The site on this target, a DUF4926 domain-containing protein from Planctomycetia, sets exposed aromatic and aliphatic side chains among charges of both signs. A binder has to cover the greasy surface without stranding polar groups away from water. Here the binder is a nanobody of 122 residues, numbered sequentially along the chain rather than by an antibody scheme.

Target sequence: MPAYDLQKAEDLKRTWTDRLVMAKADKPELKRFEGKVGRVVTVNWSGKALVDFSDGAWYDIPASEEYLTPLAPDDPNRAKYDPKANSAQAHPERKS

Starting nanobody: QVQLVESGGGLVQAGGSLRLSCAASGLTSSIYRVGWFRQAPGKEREFVAAINRGGKIDYADSVKGRFTISRDNSKNTQYLQMNSLKPEDTAVYYCAAMVLIRTRRPIFKDYWGQGTQVTVSS

Computed backbone of the complex, before any changes:
Amino acid sequence: MPAYDLQKAEDLKRTWTDRLVMAKADKPELKRFEGKVGRVVTVNWSGKALVDFSDGAWYDIPASEEYLTPLAPDDPNRAKYDPKANSAQAHPERKS
Amino acid sequence: QVQLVESGGGLVQAGGSLRLSCAASGLTSSIYRVGWFRQAPGKEREFVAAINRGGKIDYADSVKGRFTISRDNSKNTQYLQMNSLKPEDTAVYYCAAMVLIRTRRPIFKDYWGQGTQVTVSS
Repeated sequence: MPAYDLQKAEDLKRTWTDRLVMAKADKPELKRFEGKVGRVVTVNWSGKALVDFSDGAWYDIPASEEYLTPLAPDDPNRAKYDPKANSAQAHPERKS
Repeated sequence: QVQLVESGGGLVQAGGSLRLSCAASGLTSSIYRVGWFRQAPGKEREFVAAINRGGKIDYADSVKGRFTISRDNSKNTQYLQMNSLKPEDTAVYYCAAMVLIRTRRPIFKDYWGQGTQVTVSS
């Protein structure tokens, strides 16, 4: 796992938290999320976004554009996100 | 509403070991991740290790294989076992907690301990 200083960890939280994203399905470990839209709940201290794809779990995915594509405000894929998946009570943290 | 108290720091020779403890109190049922940062003089506070509620552990590359994080949920306490210490591990070590403060559209807040000094002499 890469090391982050506190400032970098805070910058990643600011950049990524609450954004809608799609996973880069060209990564084999992310193929299962192809076509799905998720919300970044937060970024943890090791630089992993916790992503909610509306399936009952949060997934650790590196918080970078190599792994996640943020959706532009006018992207029609934004309508695919199910906001009912935003409850922390339903989602234990999981690895991606 | 979470308080964190570190202990176990001290002076140790290179190659030695120390075990740090971090006891949590307050709204501990809302803690999702606990871990350690460290700060050497003149440097930014940097990530060392963390363990999440589900048991997933992360380490900084510089400490992998030498440090082990663990927890005892019955005591709301986490531990950092530091082996094969090097002079470059000298720092103030801070316990940190990522705490859920709102469940609907979740929001997290970081809480910090006061720090414990670790000094590794050559």

All structures and outcomes here come from computation, and no affinity has been measured. Each design mutates the running best, initially the starting nanobody, and is compared with it.

## Design 1: Asp58→Ser

The binder's Asp58, in CDR2, hydrogen-bonds to and rests against target Ser46. With serine there, predicted binding is reduced. Ser58 only grazes Ser46, probably because it is too short to keep the bond.

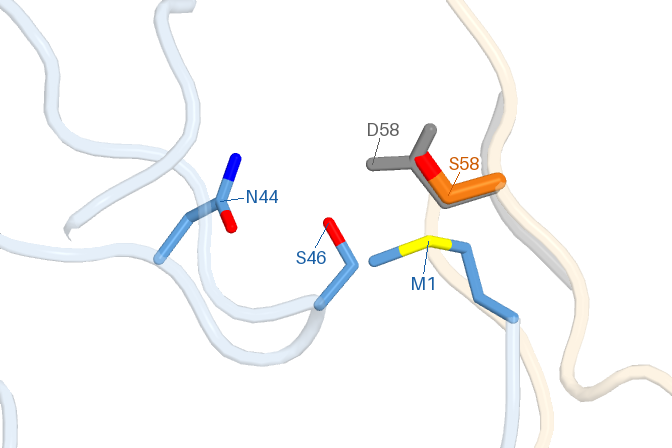
Asp58→Ser beside target Met1, Asn44 and Ser46, with the old side chain gray, the new one orange and target residues blue. In every panel, a dashed line is a polar contact in that particular model; the discussion ignores those that don't recur across predictions.

## Design 2: Gly35→Ala and Asn52→Ser

Gly35 in CDR1 just brushes target Trp45, while Asn52 in CDR2 hydrogen-bonds to target Glu93. The pair sharply reduces predicted binding, and no reliable complex emerges. Crowding near Trp45 or a lost hydrogen bond could be responsible; the two cannot be separated.

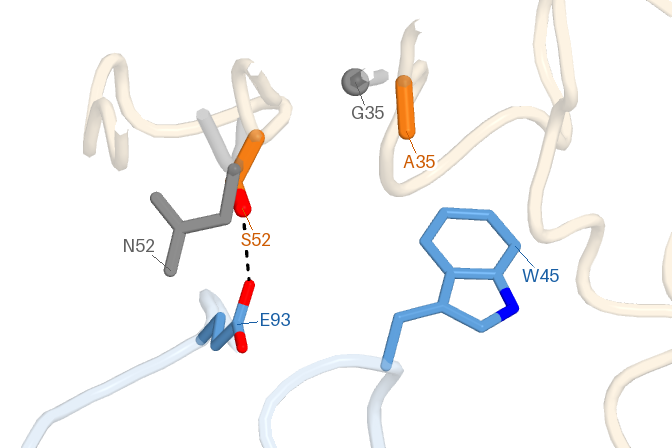
Gly35→Ala and Asn52→Ser with target Trp45 and Glu93.

## Design 3: Asp58→Gly

This mutation removes the side chain that bonds to target Ser46. Predicted binding is reduced, and the binder's placement becomes uncertain. Together with the serine result, this suggests that the aspartate's polar contact is useful.

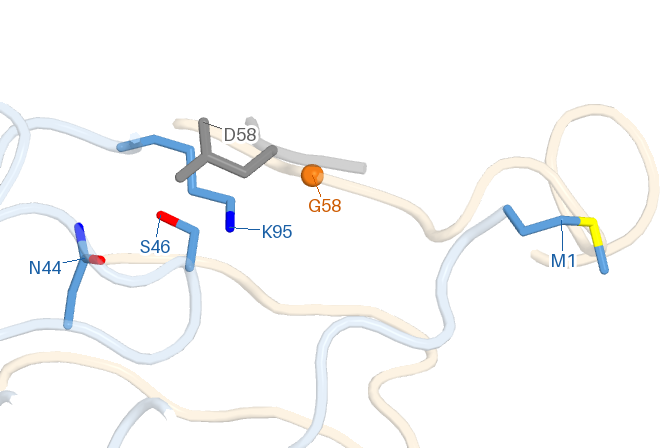
Asp58→Gly near target Met1, Asn44, Ser46 and Lys95.

## Design 4: Ala96→Phe

Ala96, at the base of CDR3, lies against target Trp45. Phenylalanine brings a large reduction in predicted binding, with no dependable pose. Aromatic rings often stack well, but there may be no room for one here.

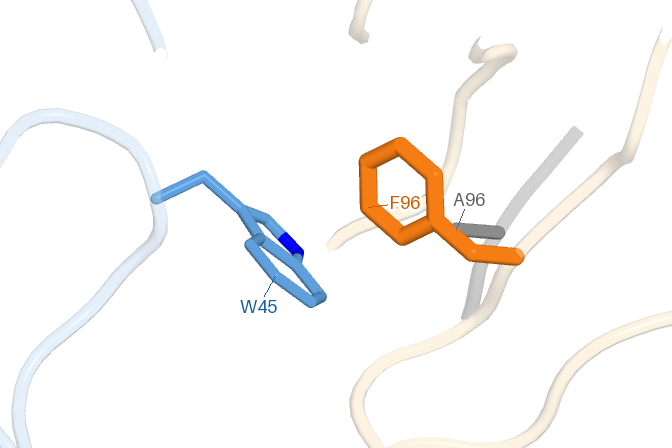
Ala96→Phe next to target Trp45.

## Design 5: Ala96→Tyr

Tyrosine replaces the same methyl group facing target Trp45. Predicted binding is greatly reduced, and the docking is unresolved. The hydroxyl rescues nothing, consistent with a problem of size.

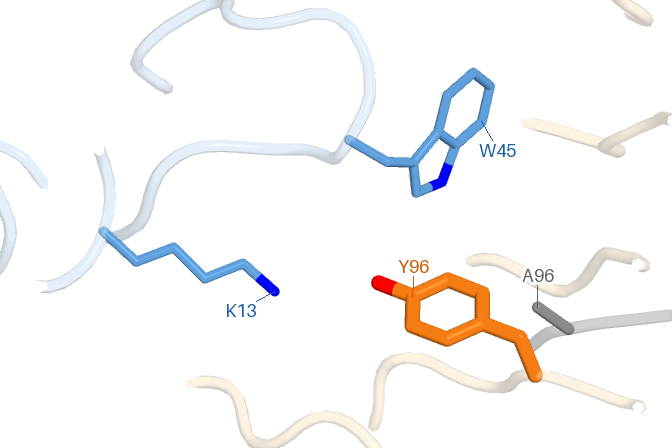
Ala96→Tyr with target Lys13 and Trp45.

## Design 6: Asn52→Phe and Tyr59→Lys

Both positions are in CDR2, where Asn52 bonds to target Glu93 and Tyr59 skims target Met1. The result is reduced predicted binding without a trustworthy pose. Phenylalanine cannot donate that hydrogen bond, although the lysine may also contribute.

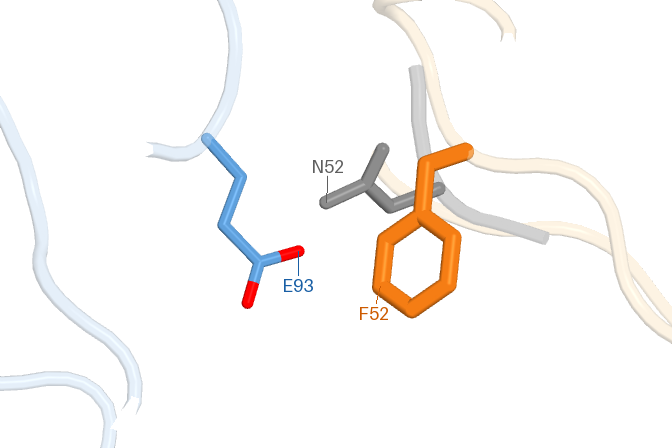
Asn52→Phe beside target Glu93.

## Design 7: Phe108→Tyr

Phe108 in CDR3 presses on target Val41, Thr42 and Trp58. Adding one hydroxyl strongly reduces predicted binding and leaves the complex ill defined. This largely nonpolar patch may offer the hydroxyl neither space nor a partner.

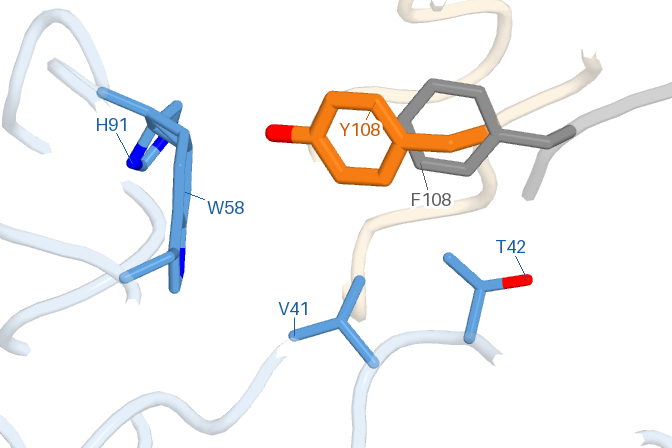
Phe108→Tyr among target Val41, Thr42, Trp58 and His91.

## Design 8: Gly35→Glu

Gly35, at the edge of target Trp45, now changes alone. Predicted binding is reduced, and no pose is convincing. Glutamate probably forces bulk and charge into a tight space beside the indole ring.

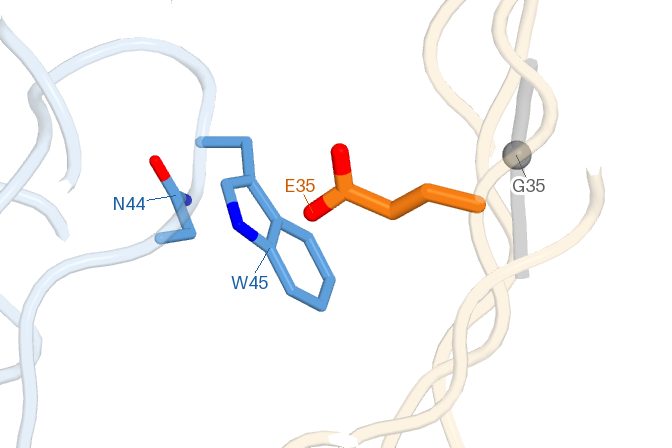
Gly35→Glu near target Asn44 and Trp45.

## Design 9: Lys56→Tyr

Lys56 in CDR2 forms a salt bridge with target Asp60, touches Lys95 and sits near the like-charged Lys48. With tyrosine, predicted binding is essentially unchanged, so the mutation is not kept. Tyr56 retains only the Lys95 contact; elsewhere, binder Tyr32 gains target Ala90 and binder Leu100 loses target Ala88. Relief of repulsion may offset the lost salt bridge.

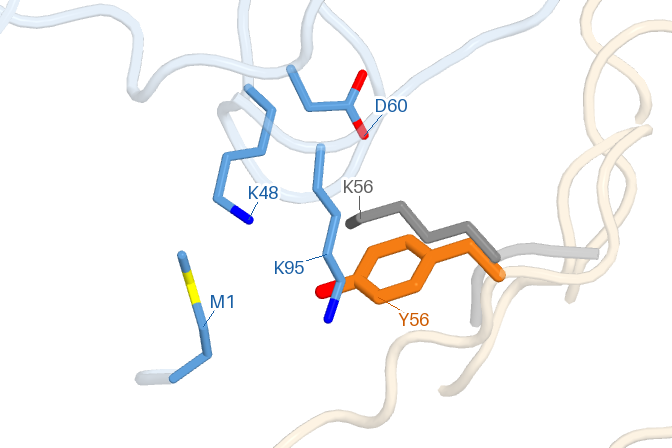
Lys56→Tyr with target Met1, Lys48, Asp60 and Lys95.

## Design 10: Met98→Asp

Met98 in CDR3 lies across target Thr42 and Trp45. Aspartate leaves predicted binding much reduced and the binder without a settled position. A short, charged side chain likely loses the packing and is costly to bury.

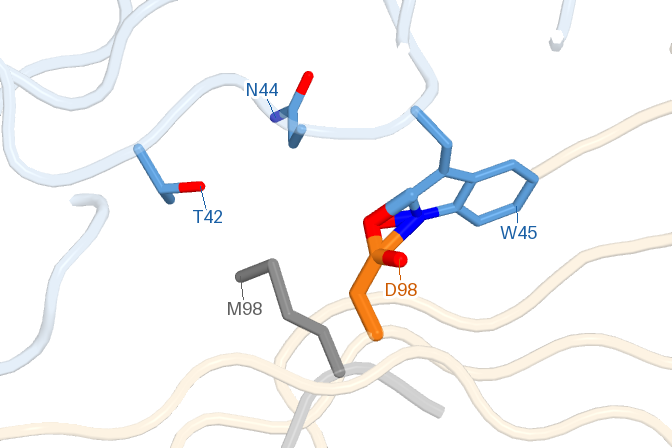
Met98→Asp with target Thr42, Asn44 and Trp45.

## Design 11: Ala96→Leu

Leucine puts a branched aliphatic group where alanine meets target Trp45. Predicted binding is reduced, less severely than with the aromatics, and the pose is again unreliable. All three replacements point to limited space.

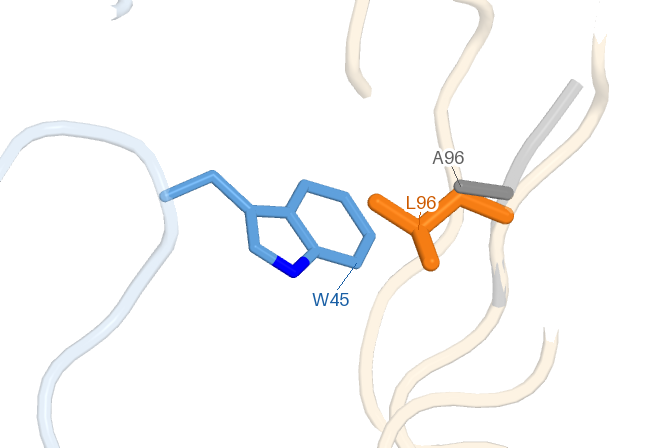
Ala96→Leu against target Trp45.

## Design 12: Ile107→Glu

Ile107 in CDR3 makes no lasting contact with the target. Glutamate improves predicted binding, and this design becomes the running best. Glu107 has no steady partner either, while binder Asn52 loses its bond to target Glu93 and binder Pro106 leaves target Val41. The contacts do not explain the gain.

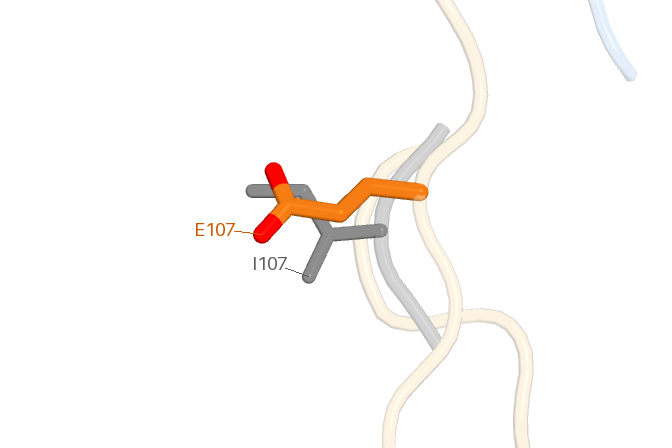
Ile107→Glu, with no target residue close enough to draw.

## Design 13: Arg53→Phe

Arg53 in CDR2 only lightly touches target Pro92 and Glu93. Predicted binding is about the same with phenylalanine, and arginine stays. The pose shifts and Phe53 settles against Glu93, but binder Arg45 and Phe47 lose their backbone hydrogen bonds to target Leu6 and Tyr4, and Phe47 leaves target Trp45. The gains and losses may cancel.

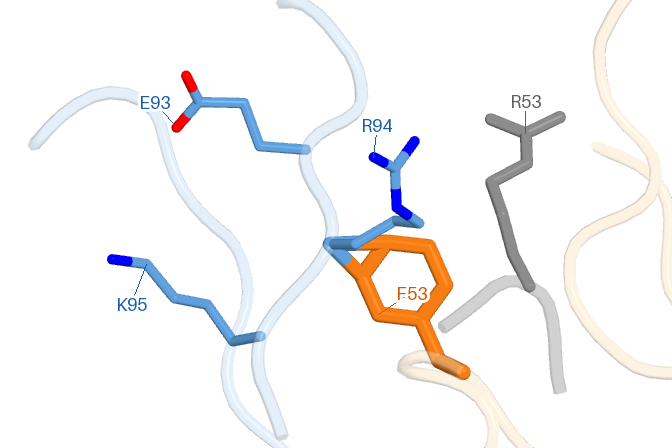
Arg53→Phe with target Glu93, Arg94 and Lys95, the old binder laid onto the new pose.

## Design 14: Gly35→Phe and Asp110→Tyr

Gly35 borders target Trp45. Asp110 in CDR3 hydrogen-bonds to and packs against that tryptophan, and forms a salt bridge with target Lys13 near the like-charged Glu10. Predicted binding is heavily reduced, with no credible pose. Crowding at 35 and loss of the carboxylate at 110 are both plausible causes.

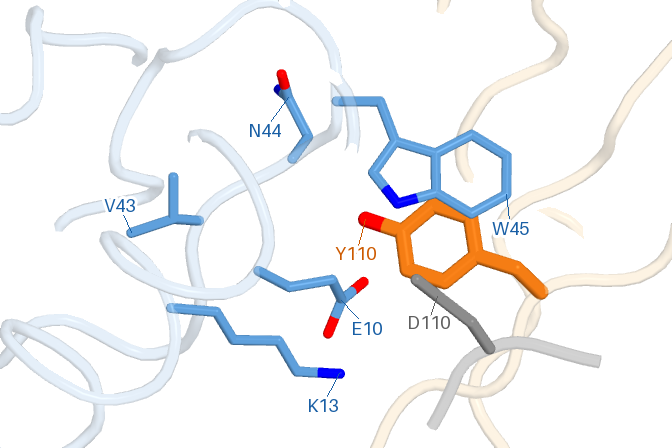
Asp110→Tyr with target Glu10, Lys13, Val43, Asn44 and Trp45.

## Design 15: Asp58→Gly and Asp110→Lys

These binder aspartates bond to target Ser46 and to target Lys13 and Trp45, respectively. Replacing both greatly reduces predicted binding and leaves the docking uncertain. Lysine might suit nearby Glu10 but would face repulsion from Lys13. Gly58 was already unfavorable alone, so the loss cannot be assigned wholly to position 110.

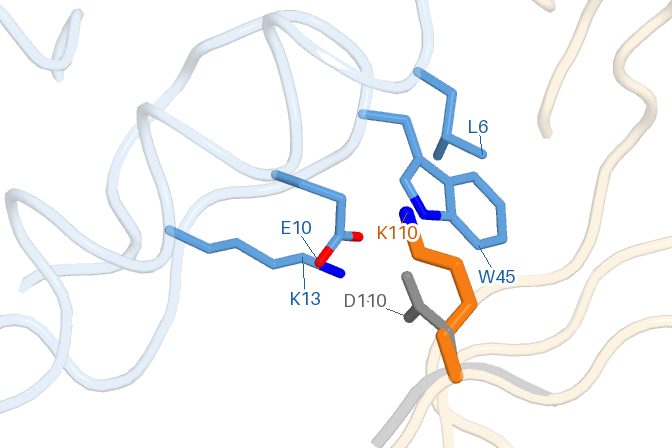
Asp110→Lys with target Leu6, Glu10, Lys13 and Trp45, the variant laid onto the earlier design's pose.

## Design 16: Phe108→Tyr

This mutation returns, now alongside Glu107, at the ring that covers target Val41, Thr42 and Trp58. Once more predicted binding is sharply reduced and no firm pose appears. The hydroxyl seems poorly accommodated in either background.

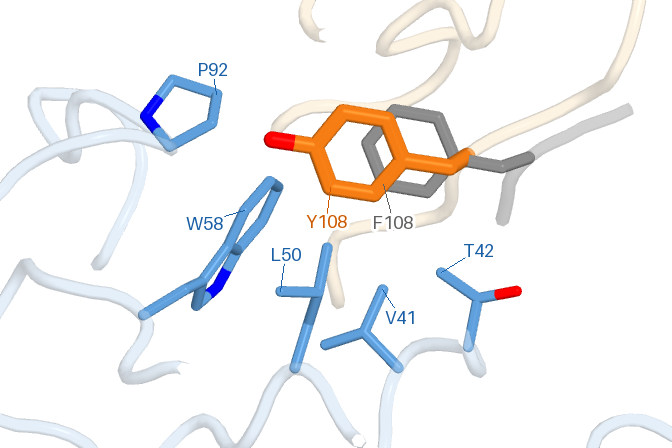
Phe108→Tyr among target Val41, Thr42, Leu50, Trp58 and Pro92.

## Design 17: Arg33→Met and Val34→Thr

In CDR1, Arg33 lies against target Asn44 and Trp45, and Val34 scarcely reaches Trp45. Predicted binding is greatly improved, and both mutations join Glu107 in the running best.

Met33 keeps arginine's contacts and adds target Tyr4, while Thr34 remains peripheral. The pose shifts: binder Tyr32 leaves target Trp58 for Thr42 and Asn44, hydrogen-bonding to the latter, and the framework's backbone bonds to target Leu6 and Tyr4 disappear. A flexible, uncharged side chain plausibly fits between the aromatic rings better than arginine, but neither mutation is tested alone.

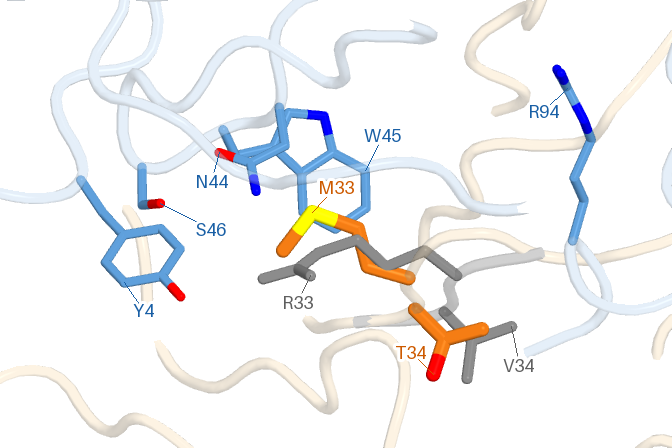
Arg33→Met and Val34→Thr with target Tyr4, Asn44, Trp45, Ser46 and Arg94.

## Design 18: Tyr32→Trp and Ala50→Arg

Tyr32 in CDR1 now contacts target Thr42, Asn44 and Leu50 and hydrogen-bonds to Asn44 and Asp60. Ala50 in CDR2 rests on target Tyr4. Together the mutations reduce predicted binding by a wide margin.

In a shifted pose, Trp32 touches target Leu50, Trp58 and Pro92 without either of tyrosine's hydrogen bonds. Arg50 bonds to target Ser46 and the Trp45 backbone, but binder Asp58 loses target Tyr4, and binder Arg53 loses its bond to the target's Trp58 backbone. The added bulk, at either position, may displace more than it contributes.

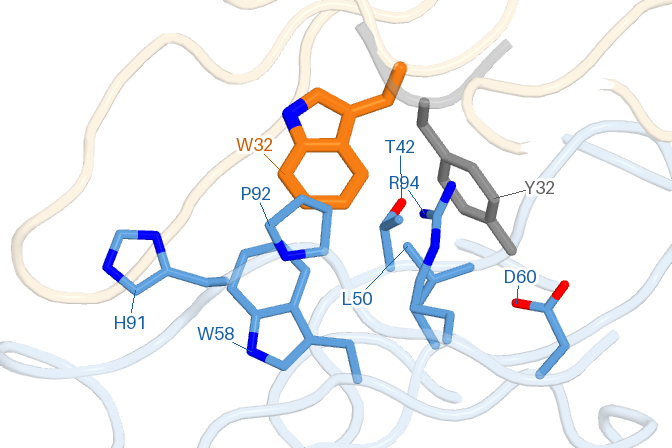
Tyr32→Trp with target Thr42, Leu50, Trp58, Asp60, His91, Pro92 and Arg94.

## Design 19: Thr34→Leu and Pro106→Trp

Thr34 hardly touches target Trp45. Pro106 in CDR3 nestles against target Trp58, Asn86, Ser87 and Ala88, and its backbone bonds to target Arg39. With both replaced, predicted binding is reduced.

Leu34 stays marginal. Trp106 keeps Arg39, Trp58 and Ala88, reaches target His91, Pro92 and Glu93, and makes hydrogen bonds to the backbones of Asn86 and His91. Binder Arg102 takes over from Thr103 in packing on Ala88. The added contacts do not account for the decline, which might reflect lost proline rigidity or a poor fit of leucine within the binder.

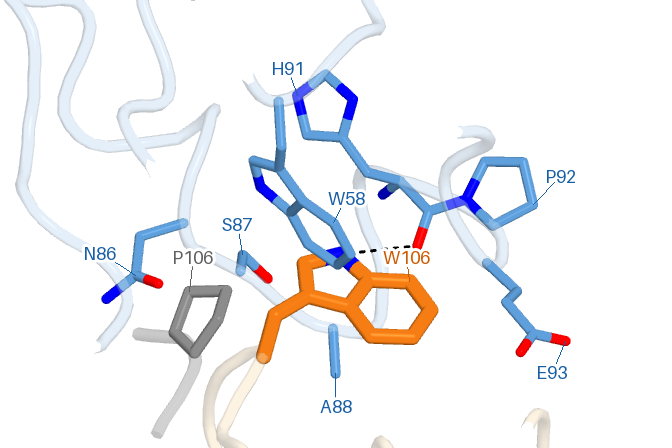
Pro106→Trp with target Trp58, Asn86, Ser87, Ala88, His91, Pro92 and Glu93.

## The resulting binder

Design 17 is the best overall, carrying Arg33→Met, Val34→Thr and Ile107→Glu. Its predicted binding is much improved over the start, and its interface is modelled with confidence.

Final sequence: QVQLVESGGGLVQAGGSLRLSCAASGLTSSIYMTGWFRQAPGKEREFVAAINRGGKIDYADSVKGRFTISRDNSKNTQYLQMNSLKPEDTAVYYCAAMVLIRTRRPEFKDYWGQGTQVTVSS

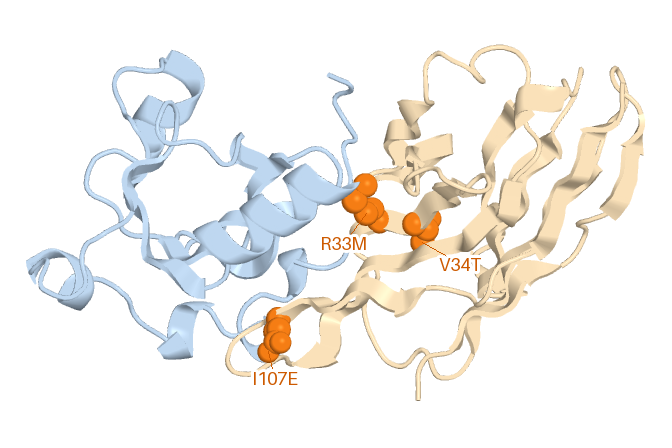
The whole final complex, with the target pale blue, the binder pale orange and side chains that differ from the start as orange spheres.

## What the predictions favor

The predictions favor a close, mostly nonpolar fit around target Trp45, supplied by binder Met33, Phe37, Ala96 and Met98. Position 96 does best small, and Gly35 is best left alone. Met33 is supported only together with Thr34. A second patch, target Val41, Thr42, Leu50 and Trp58, prefers phenylalanine to tyrosine at binder position 108, with Pro106 alongside.

Polar groups surround these patches in the final model. Binder Asp110 pairs with target Lys13 and Trp45, Tyr32 with Asn44 and Asp60, and Asp58 with Tyr4, though the evidence for 110 and 32 comes from paired mutations. Binder Arg53 and Arg105 form salt bridges with target Asp60 and Asp18. Glutamate is favored at 107 for reasons the interface does not reveal.

The changes to avoid are bulk at 96, charge at 35 or 98, a hydroxyl at 108 and shortening of Asp58. Larger side chains that merely add contacts are no assurance of better predicted binding.